Side-chain replacements in a minibinder for leucine-responsive regulatory protein

The target is the bacterial leucine-responsive regulatory protein.

Target sequence: MNLDPLDHKIVTFLQKDARMSNTALADLVGLSPSACLRRVRTLERTGVIKGYLARVDPKALGIGLTVIVHIGLQHHDDEALAAFENAVSGSANILGCDMISGRDDYMLRVGSADISDYERVHREQLSKLPGVTRIESYFVLRTVGN

Starting binder sequence: RLDIEKLLDLPPEEFEARIEEYVEEMKRELGEDPKIAMMFMFQGGESIEYHRKGDKESAENYARQAEKIYEYYERLKQ

All structures here are computed, and every effect described is a model's judgment of the interface rather than a measurement.

We begin by changing the binder's glutamine 65 to glycine, and predicted binding is weaker. The glutamine, in helix 4, hydrogen-bonds to the backbone of target Ser137 and lies against target Tyr138. Glycine keeps neither contact, and a new hydrogen bond from binder Asn61 to Tyr138 does not make up the difference. A side chain that reaches this target strand seems useful, and glycine may also loosen the helix.

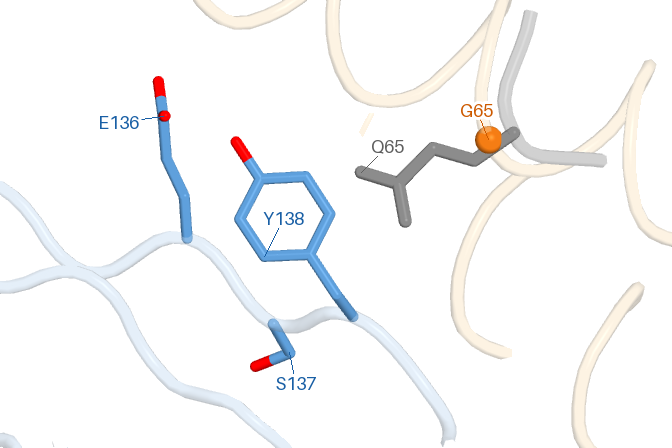
Glutamine 65 to glycine near target Glu136, Ser137 and Tyr138, with the old side chain gray, the new one orange and target residues blue. These views use one predicted model apiece and draw its polar contacts as dashes; a bond that most other predictions lack is treated as absent in the text.

The next mutant combines leucine 2 to methionine, aspartate 33 to asparagine, glutamine 43 to serine and asparagine 61 to arginine. Predicted binding is much weaker, and the binder can no longer be placed with confidence. Positions 2 and 33 are in loops with no lasting hold on the target. Binder Gln43 had bonded to the backbone of target Ser137 and touched Phe139, while binder Asn61 had bonded to target Glu136. No single replacement can be blamed.

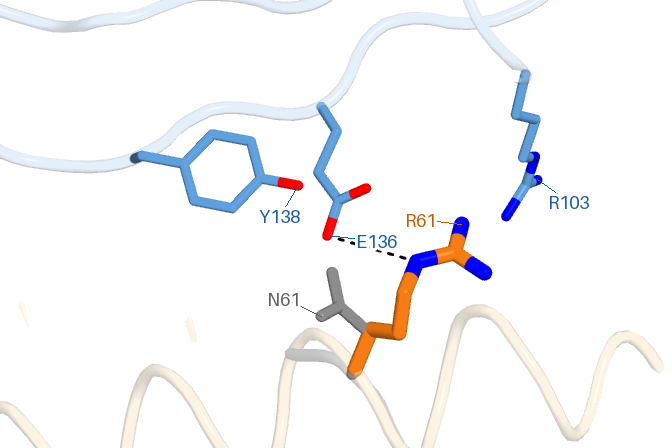
Asparagine 61 to arginine, with target Arg103, Glu136 and Tyr138.

Changing lysine 6 to glutamate, phenylalanine 15 to glutamate, methionine 38 to leucine and alanine 63 to leucine weakens predicted binding. Only position 38, in helix 3, contacts the target, and leucine meets target Ile115 as methionine did. Binder Lys35 loses its hydrogen bond to the backbone of target Gly64. These small differences explain little, and the cost may lie in the binder's own fold.

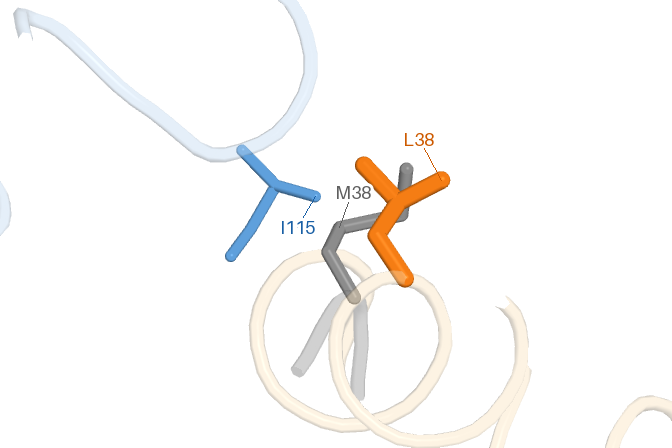
Methionine 38 to leucine beside target Ile115.

With tyrosine 72 to phenylalanine, predicted binding is weaker. Either ring, in helix 4, rests against target Leu141, and the mutant even gains hydrogen bonds from binder Tyr50 to the backbone of target Ile135 and from binder Asn61 to target Tyr138. The contacts do not explain why removing the hydroxyl hurts.

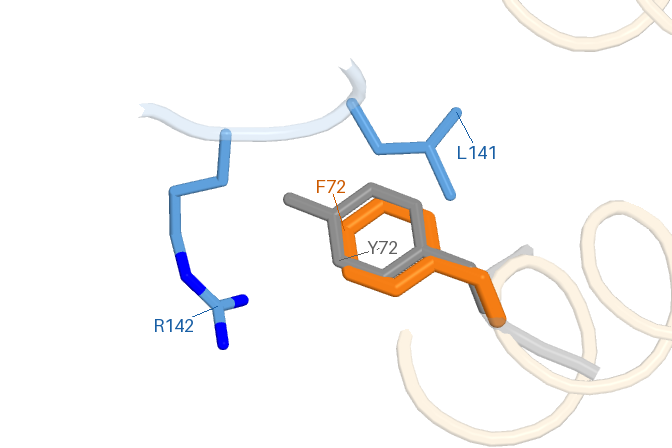
Tyrosine 72 to phenylalanine, with target Leu141 and Arg142.

Now take methionine 38 to arginine, glutamate 57 to glutamine, tyrosine 62 to aspartate and isoleucine 69 to valine together: predicted binding weakens. Binder Tyr62, in helix 4, had covered target Glu136 and bonded to the backbone of Ile135 and Ser137. Aspartate instead puts a negative charge beside that glutamate. Binder Gln57 holds target Arg103 by a hydrogen bond in place of a salt bridge, Val69 loses a faint contact with target Phe139 and Leu141, and binder Gln65 releases the Ser137 backbone. There are gains, including a bond from binder Arg38 to target Ser116 and a salt bridge from binder Asp55 to Arg103. Charge repulsion is a plausible cause of the decline, but it is not isolated.

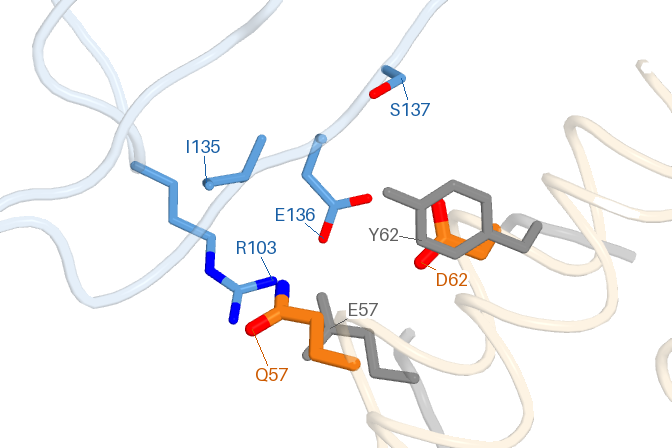
Tyrosine 62 to aspartate and glutamate 57 to glutamine, with target Arg103, Ile135, Glu136 and Ser137.

Glutamate 57 to leucine, made alone, also gives weaker predicted binding. The salt bridge from helix 4 to target Arg103 disappears, and leucine finds no regular partner. We can infer that the arginine is best met by a negative charge.

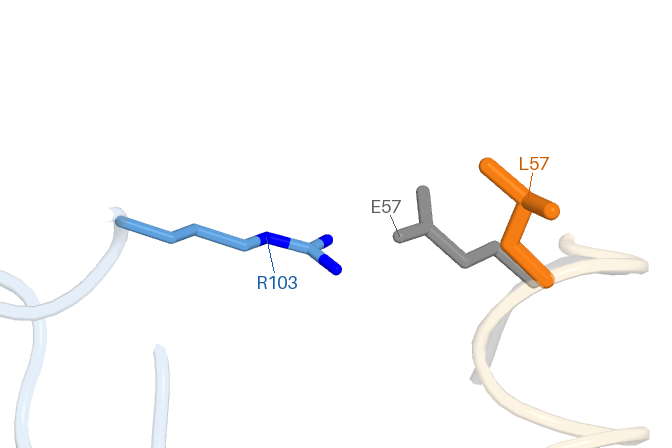
Glutamate 57 to leucine near target Arg103.

For methionine 38 to tyrosine, phenylalanine 42 to tyrosine, serine 58 to glutamate and asparagine 61 to tyrosine, predicted binding is far weaker, with no reliable placement on the target. Binder Phe42, in helix 3, had nestled among target Ile115, Tyr118, Glu119 and Phe139, where an added hydroxyl might fit poorly. All the replacements add bulk near the target, so crowding is possible, but their effects cannot be separated.

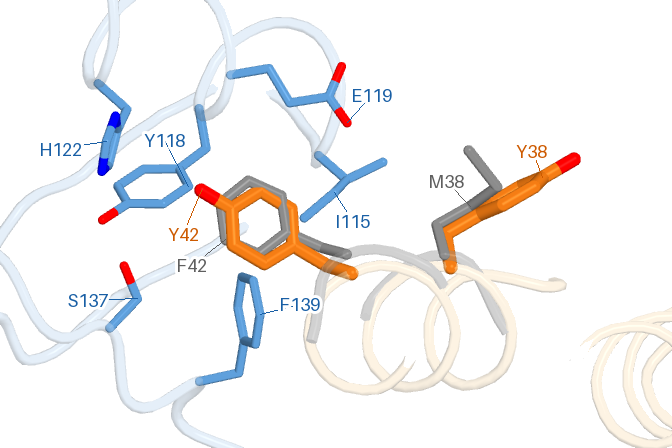
Phenylalanine 42 to tyrosine and methionine 38 to tyrosine, with target Ile115, Tyr118, Glu119, His122, Ser137 and Phe139.

Methionine 39 to aspartate makes predicted binding much weaker and leaves the binder's placement uncertain. The methionine extends from helix 3 onto target Ile115 and Phe139. Aspartate is short and charged, so it probably both fails to cover this hydrophobic patch and resists being buried there.

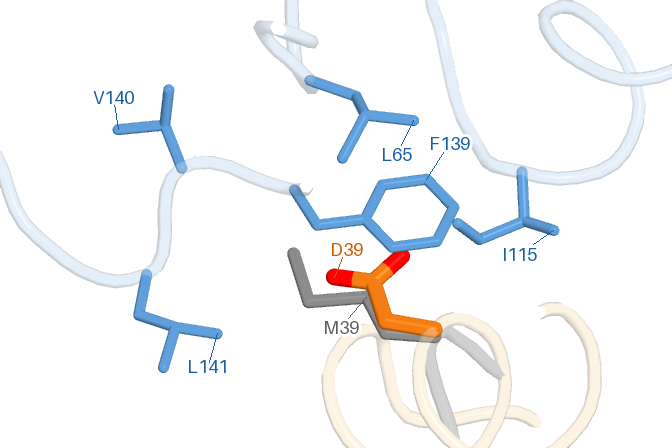
Methionine 39 to aspartate, laid onto the earlier design's pose, with target Leu65, Ile115, Phe139, Val140 and Leu141.

After tyrosine 62 to histidine, predicted binding is about the same. Histidine keeps a ring against target Glu136 but gives up the backbone bonds to Ile135 and Ser137. Neighbors may compensate: binder Tyr50 now bonds to the Ile135 backbone and touches target Arg134, and binder Ser58 bonds to Glu136. The starting sequence remains the best design so far.

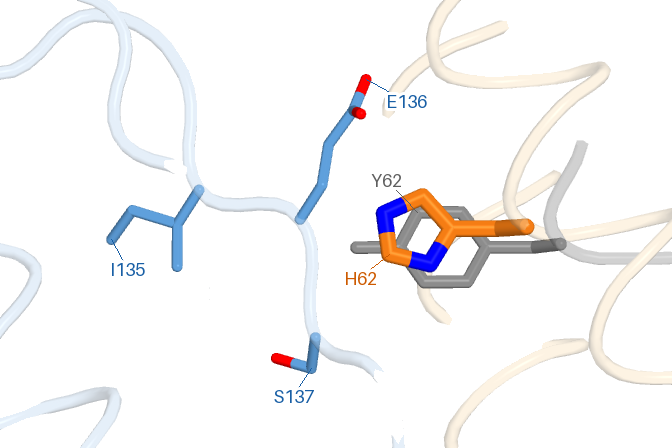
Tyrosine 62 to histidine, with target Ile135, Glu136 and Ser137.

Serine 58 to threonine strengthens predicted binding. The serine, in helix 4, only grazed target Arg103 and Arg134, whereas threonine hydrogen-bonds to Arg103 and presses against Arg134. Binder Tyr50 also settles onto Arg134 and bonds to the backbone of target Ile135. The extra methyl group probably improves the fit while keeping a hydroxyl available. Thr58 is carried forward into the best design so far.

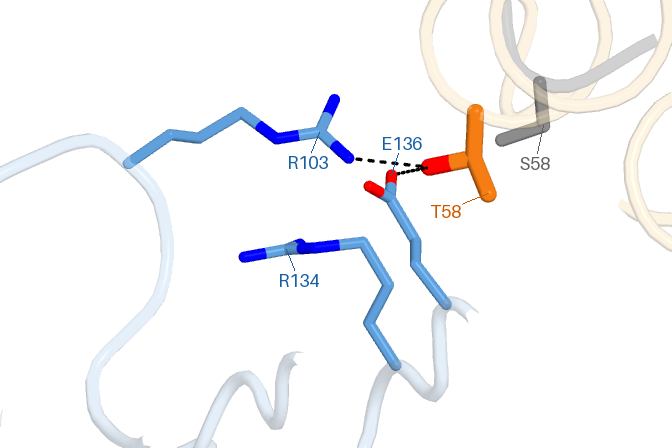
Serine 58 to threonine, with target Arg103, Arg134 and Glu136.

On that background, methionine 39 to serine gives far weaker predicted binding. Methionine here spans target Ile115, Phe139 and Leu141, and serine reaches only Phe139. Since a neutral residue is very costly too, charge alone is unlikely to explain the aspartate result. The patch appears to need a long hydrophobic side chain.

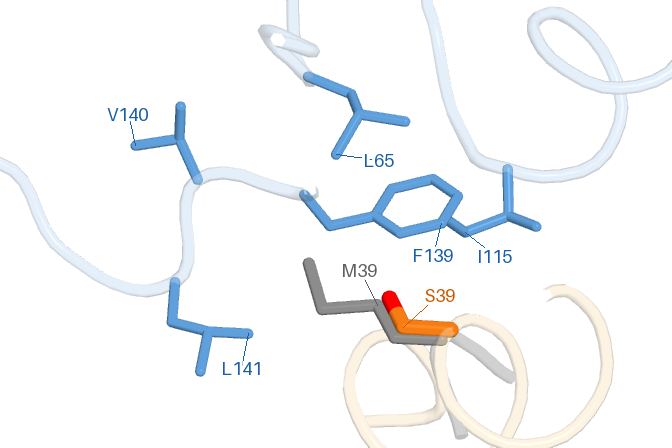
Methionine 39 to serine, with target Leu65, Ile115, Phe139, Val140 and Leu141.

When we change asparagine 61 to alanine, predicted binding is weaker. The asparagine, in helix 4, both hydrogen-bonds to target Glu136 and lies against it, while alanine hardly reaches it. Binder Tyr62 adds contact with target Ile135, but a methyl group at position 61 seems too small to engage the strand.

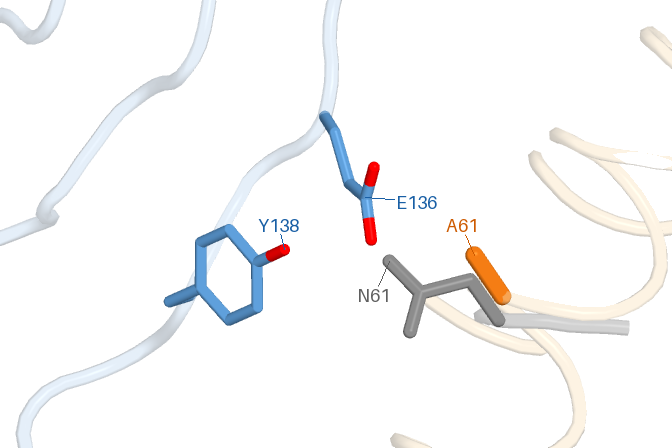
Asparagine 61 to alanine, with target Glu136 and Tyr138.

Tyrosine 62 to valine weakens predicted binding. Valine keeps none of the tyrosine's contacts. Binder Asn61 also loses its bond to target Glu136, and binder Gln65 its bond to the backbone of target Ser137, although binder Glu46 gains one to Ser137. Compare histidine, which was tolerated: a ring that covers Glu136 may support the neighboring contacts as well as its own.

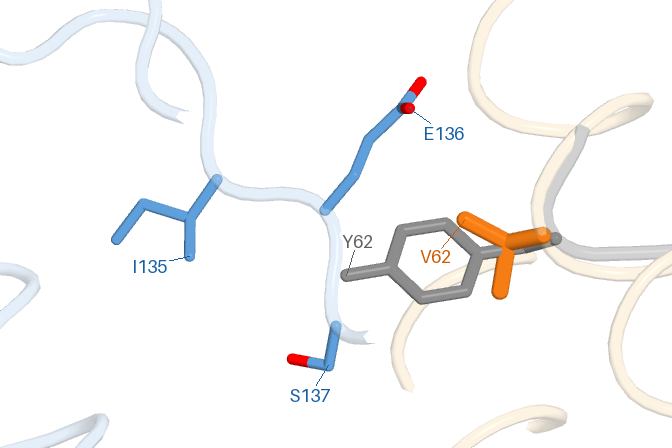
Tyrosine 62 to valine, with target Ile135, Glu136 and Ser137.

Threonine 58 to valine leads to weaker predicted binding. Valine has nearly the same shape and touches target Arg134 and Glu136, but it cannot hydrogen-bond to Arg103, and binder Tyr50 slips off Arg134. Together with the serine comparison, this suggests that both the hydroxyl and the methyl of threonine contribute.

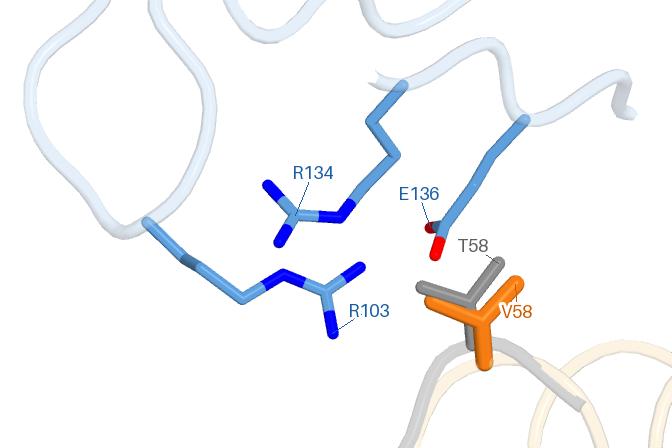
Threonine 58 to valine, with target Arg103, Arg134 and Glu136.

Combining alanine 17 to lysine, methionine 38 to glutamate, glutamine 43 to leucine and threonine 58 to serine makes predicted binding weaker. Position 17 makes no target contact, and binder Glu38 still meets target Ile115. Binder Leu43 keeps target Phe139 but loses the bond to the Ser137 backbone. Binder Ser58 bonds to target Arg103, Arg134 and Glu136, yet neither it nor binder Tyr50 rests against Arg134 any longer. Nearby packing shifts too, with binder Phe42 leaving target His122 and binder Tyr72 leaving target Leu141. The cause is not isolated, but extra hydrogen bonds clearly do not guarantee improvement.

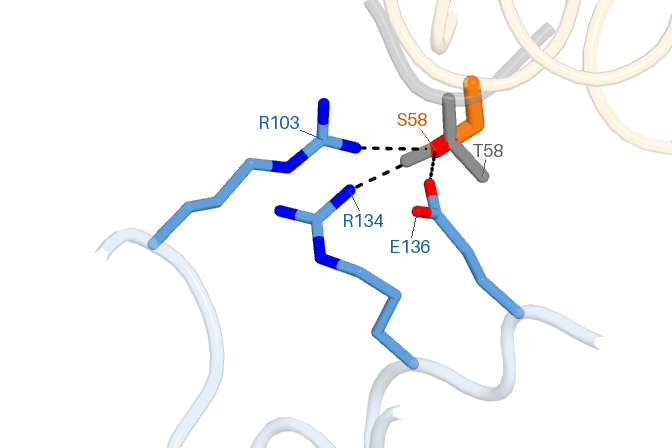
Threonine 58 to serine, with target Arg103, Arg134 and Glu136.

With lysine 35 to glutamate, predicted binding becomes stronger. The lysine, in helix 3, bonded to the backbone of target Gly64. Glutamate instead lies against target Asp114 and Ile115 and bonds to the Ile115 backbone. A carboxylate suits the free backbone NH groups at the start of a helix, which may explain the gain despite the nearby aspartate. Binder Phe42 gains contact with Ile115, while binder Met39 loses target Leu141. Glu35 joins Thr58 in the best design so far.

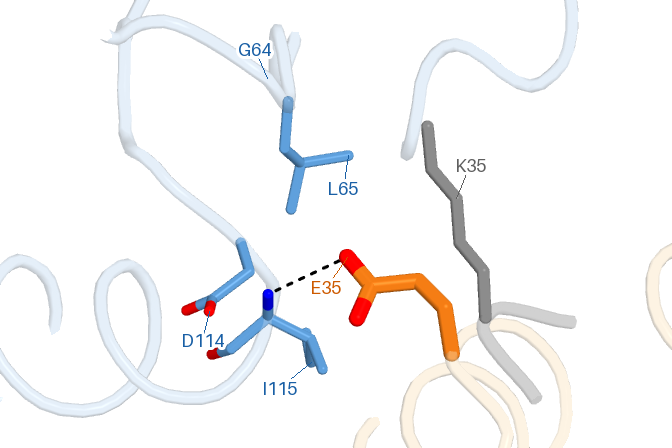
Lysine 35 to glutamate, with target Gly64, Leu65, Asp114 and Ile115.

The next mutant has methionine 38 to glycine, methionine 41 to arginine, glutamine 43 to serine and asparagine 61 to phenylalanine, and its predicted binding is stronger. Binder Phe61 trades the hydrogen bond to target Glu136 for broad contact along Glu136, Ser137 and Tyr138. Binder Gly38 and Ser43 only brush the target, and Arg41 stays out of contact. Binder Met39 regains target Leu141, Tyr62 adds a bond to Ser137, and Gln65 moves from Tyr138 to target Phe139, though Phe42 leaves target Ile115. The new ring may help, or the smaller side chains may let the helices settle, but credit belongs to the set. All four replacements are kept.

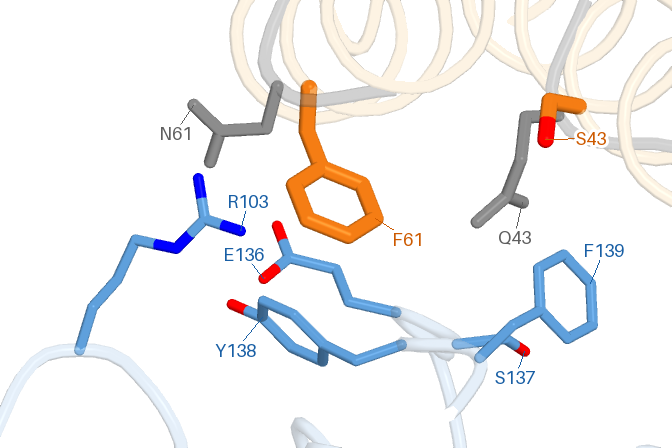
Asparagine 61 to phenylalanine and glutamine 43 to serine, with target Arg103, Glu136, Ser137, Tyr138 and Phe139.

Proline 11 to serine leaves predicted binding essentially unchanged. Neither residue reaches the target from this loop, and binder Phe61 loses contact with target Ser137 at no evident cost. The replacement is not kept.

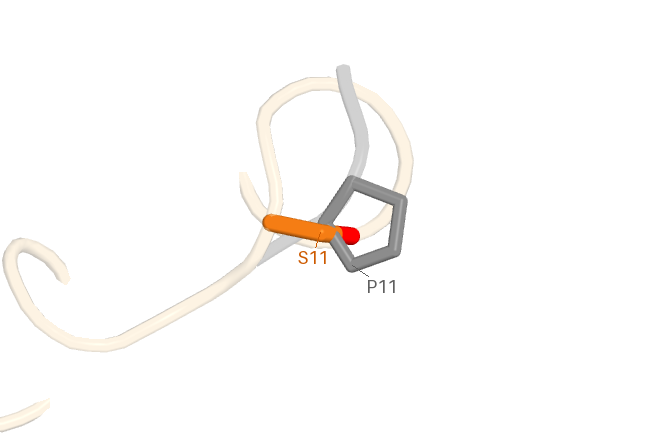
Proline 11 to serine, with no target residue close enough to draw.

Tyrosine 22 to aspartate makes little difference to predicted binding. This helix 2 position is away from the interface, which probably explains why so different a side chain is tolerated. The best design so far keeps its tyrosine.

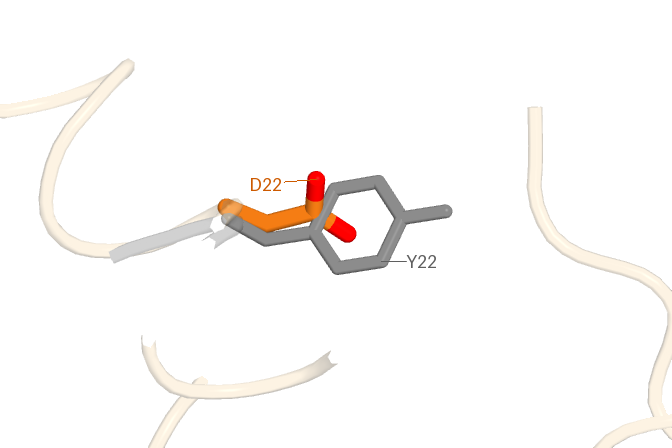
Tyrosine 22 to aspartate, with no target residue near enough to show.

The best design overall carries Glu35, Gly38, Arg41, Ser43, Thr58 and Phe61. Its predicted binding is much stronger than the starting design's, and its interface is modelled with confidence.

Final binder sequence: RLDIEKLLDLPPEEFEARIEEYVEEMKRELGEDPEIAGMFRFSGGESIEYHRKGDKETAEFYARQAEKIYEYYERLKQ

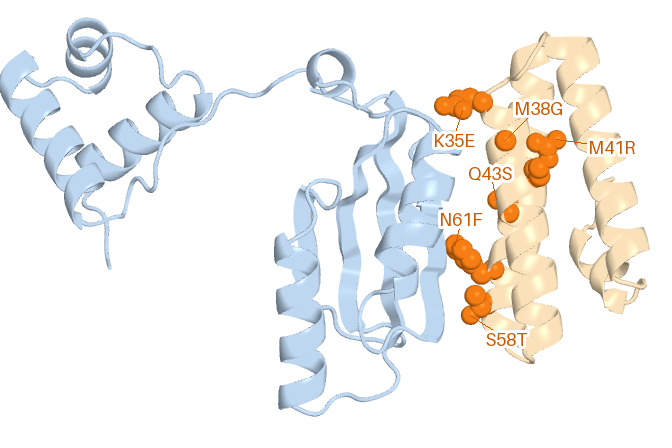
The whole final complex, with the target pale blue, the binder pale orange and the side chains that differ from the start as orange spheres.

For this target, the predictions favor a hydrophobic anchor from binder helix 3. Position 39 needs a long nonpolar side chain, such as methionine, across target Ile115, Phe139 and Leu141. Beside it, binder Phe42 meets target Tyr118, Glu119, His122 and Phe139, although it was never varied alone. Glutamate is favored at position 35, against the backbone of target Ile115.

Along the target strand from Arg134 to Phe139, the predictions favor close packing combined with backbone hydrogen bonds. Binder Tyr50 supplies both, position 62 prefers a tyrosine or histidine ring, and position 65 does better with glutamine than glycine. Phenylalanine suits position 61, at least alongside the replacements that came with it. Glutamate at 57 pairs with target Arg103, and threonine at 58 fits against Arg134, although its bond to Arg103 is not seen in the final model. Binder Ile69 and Tyr72 complete the interface at target Phe139 and Leu141.

The predictions disfavor short polar or charged residues at binder position 39, glycine at 65, alanine at 61 and valine at 62. They also argue against losing the charge at 57 or the hydroxyl at 58 or 72, and, less certainly, against placing a negative charge at 62 beside target Glu136.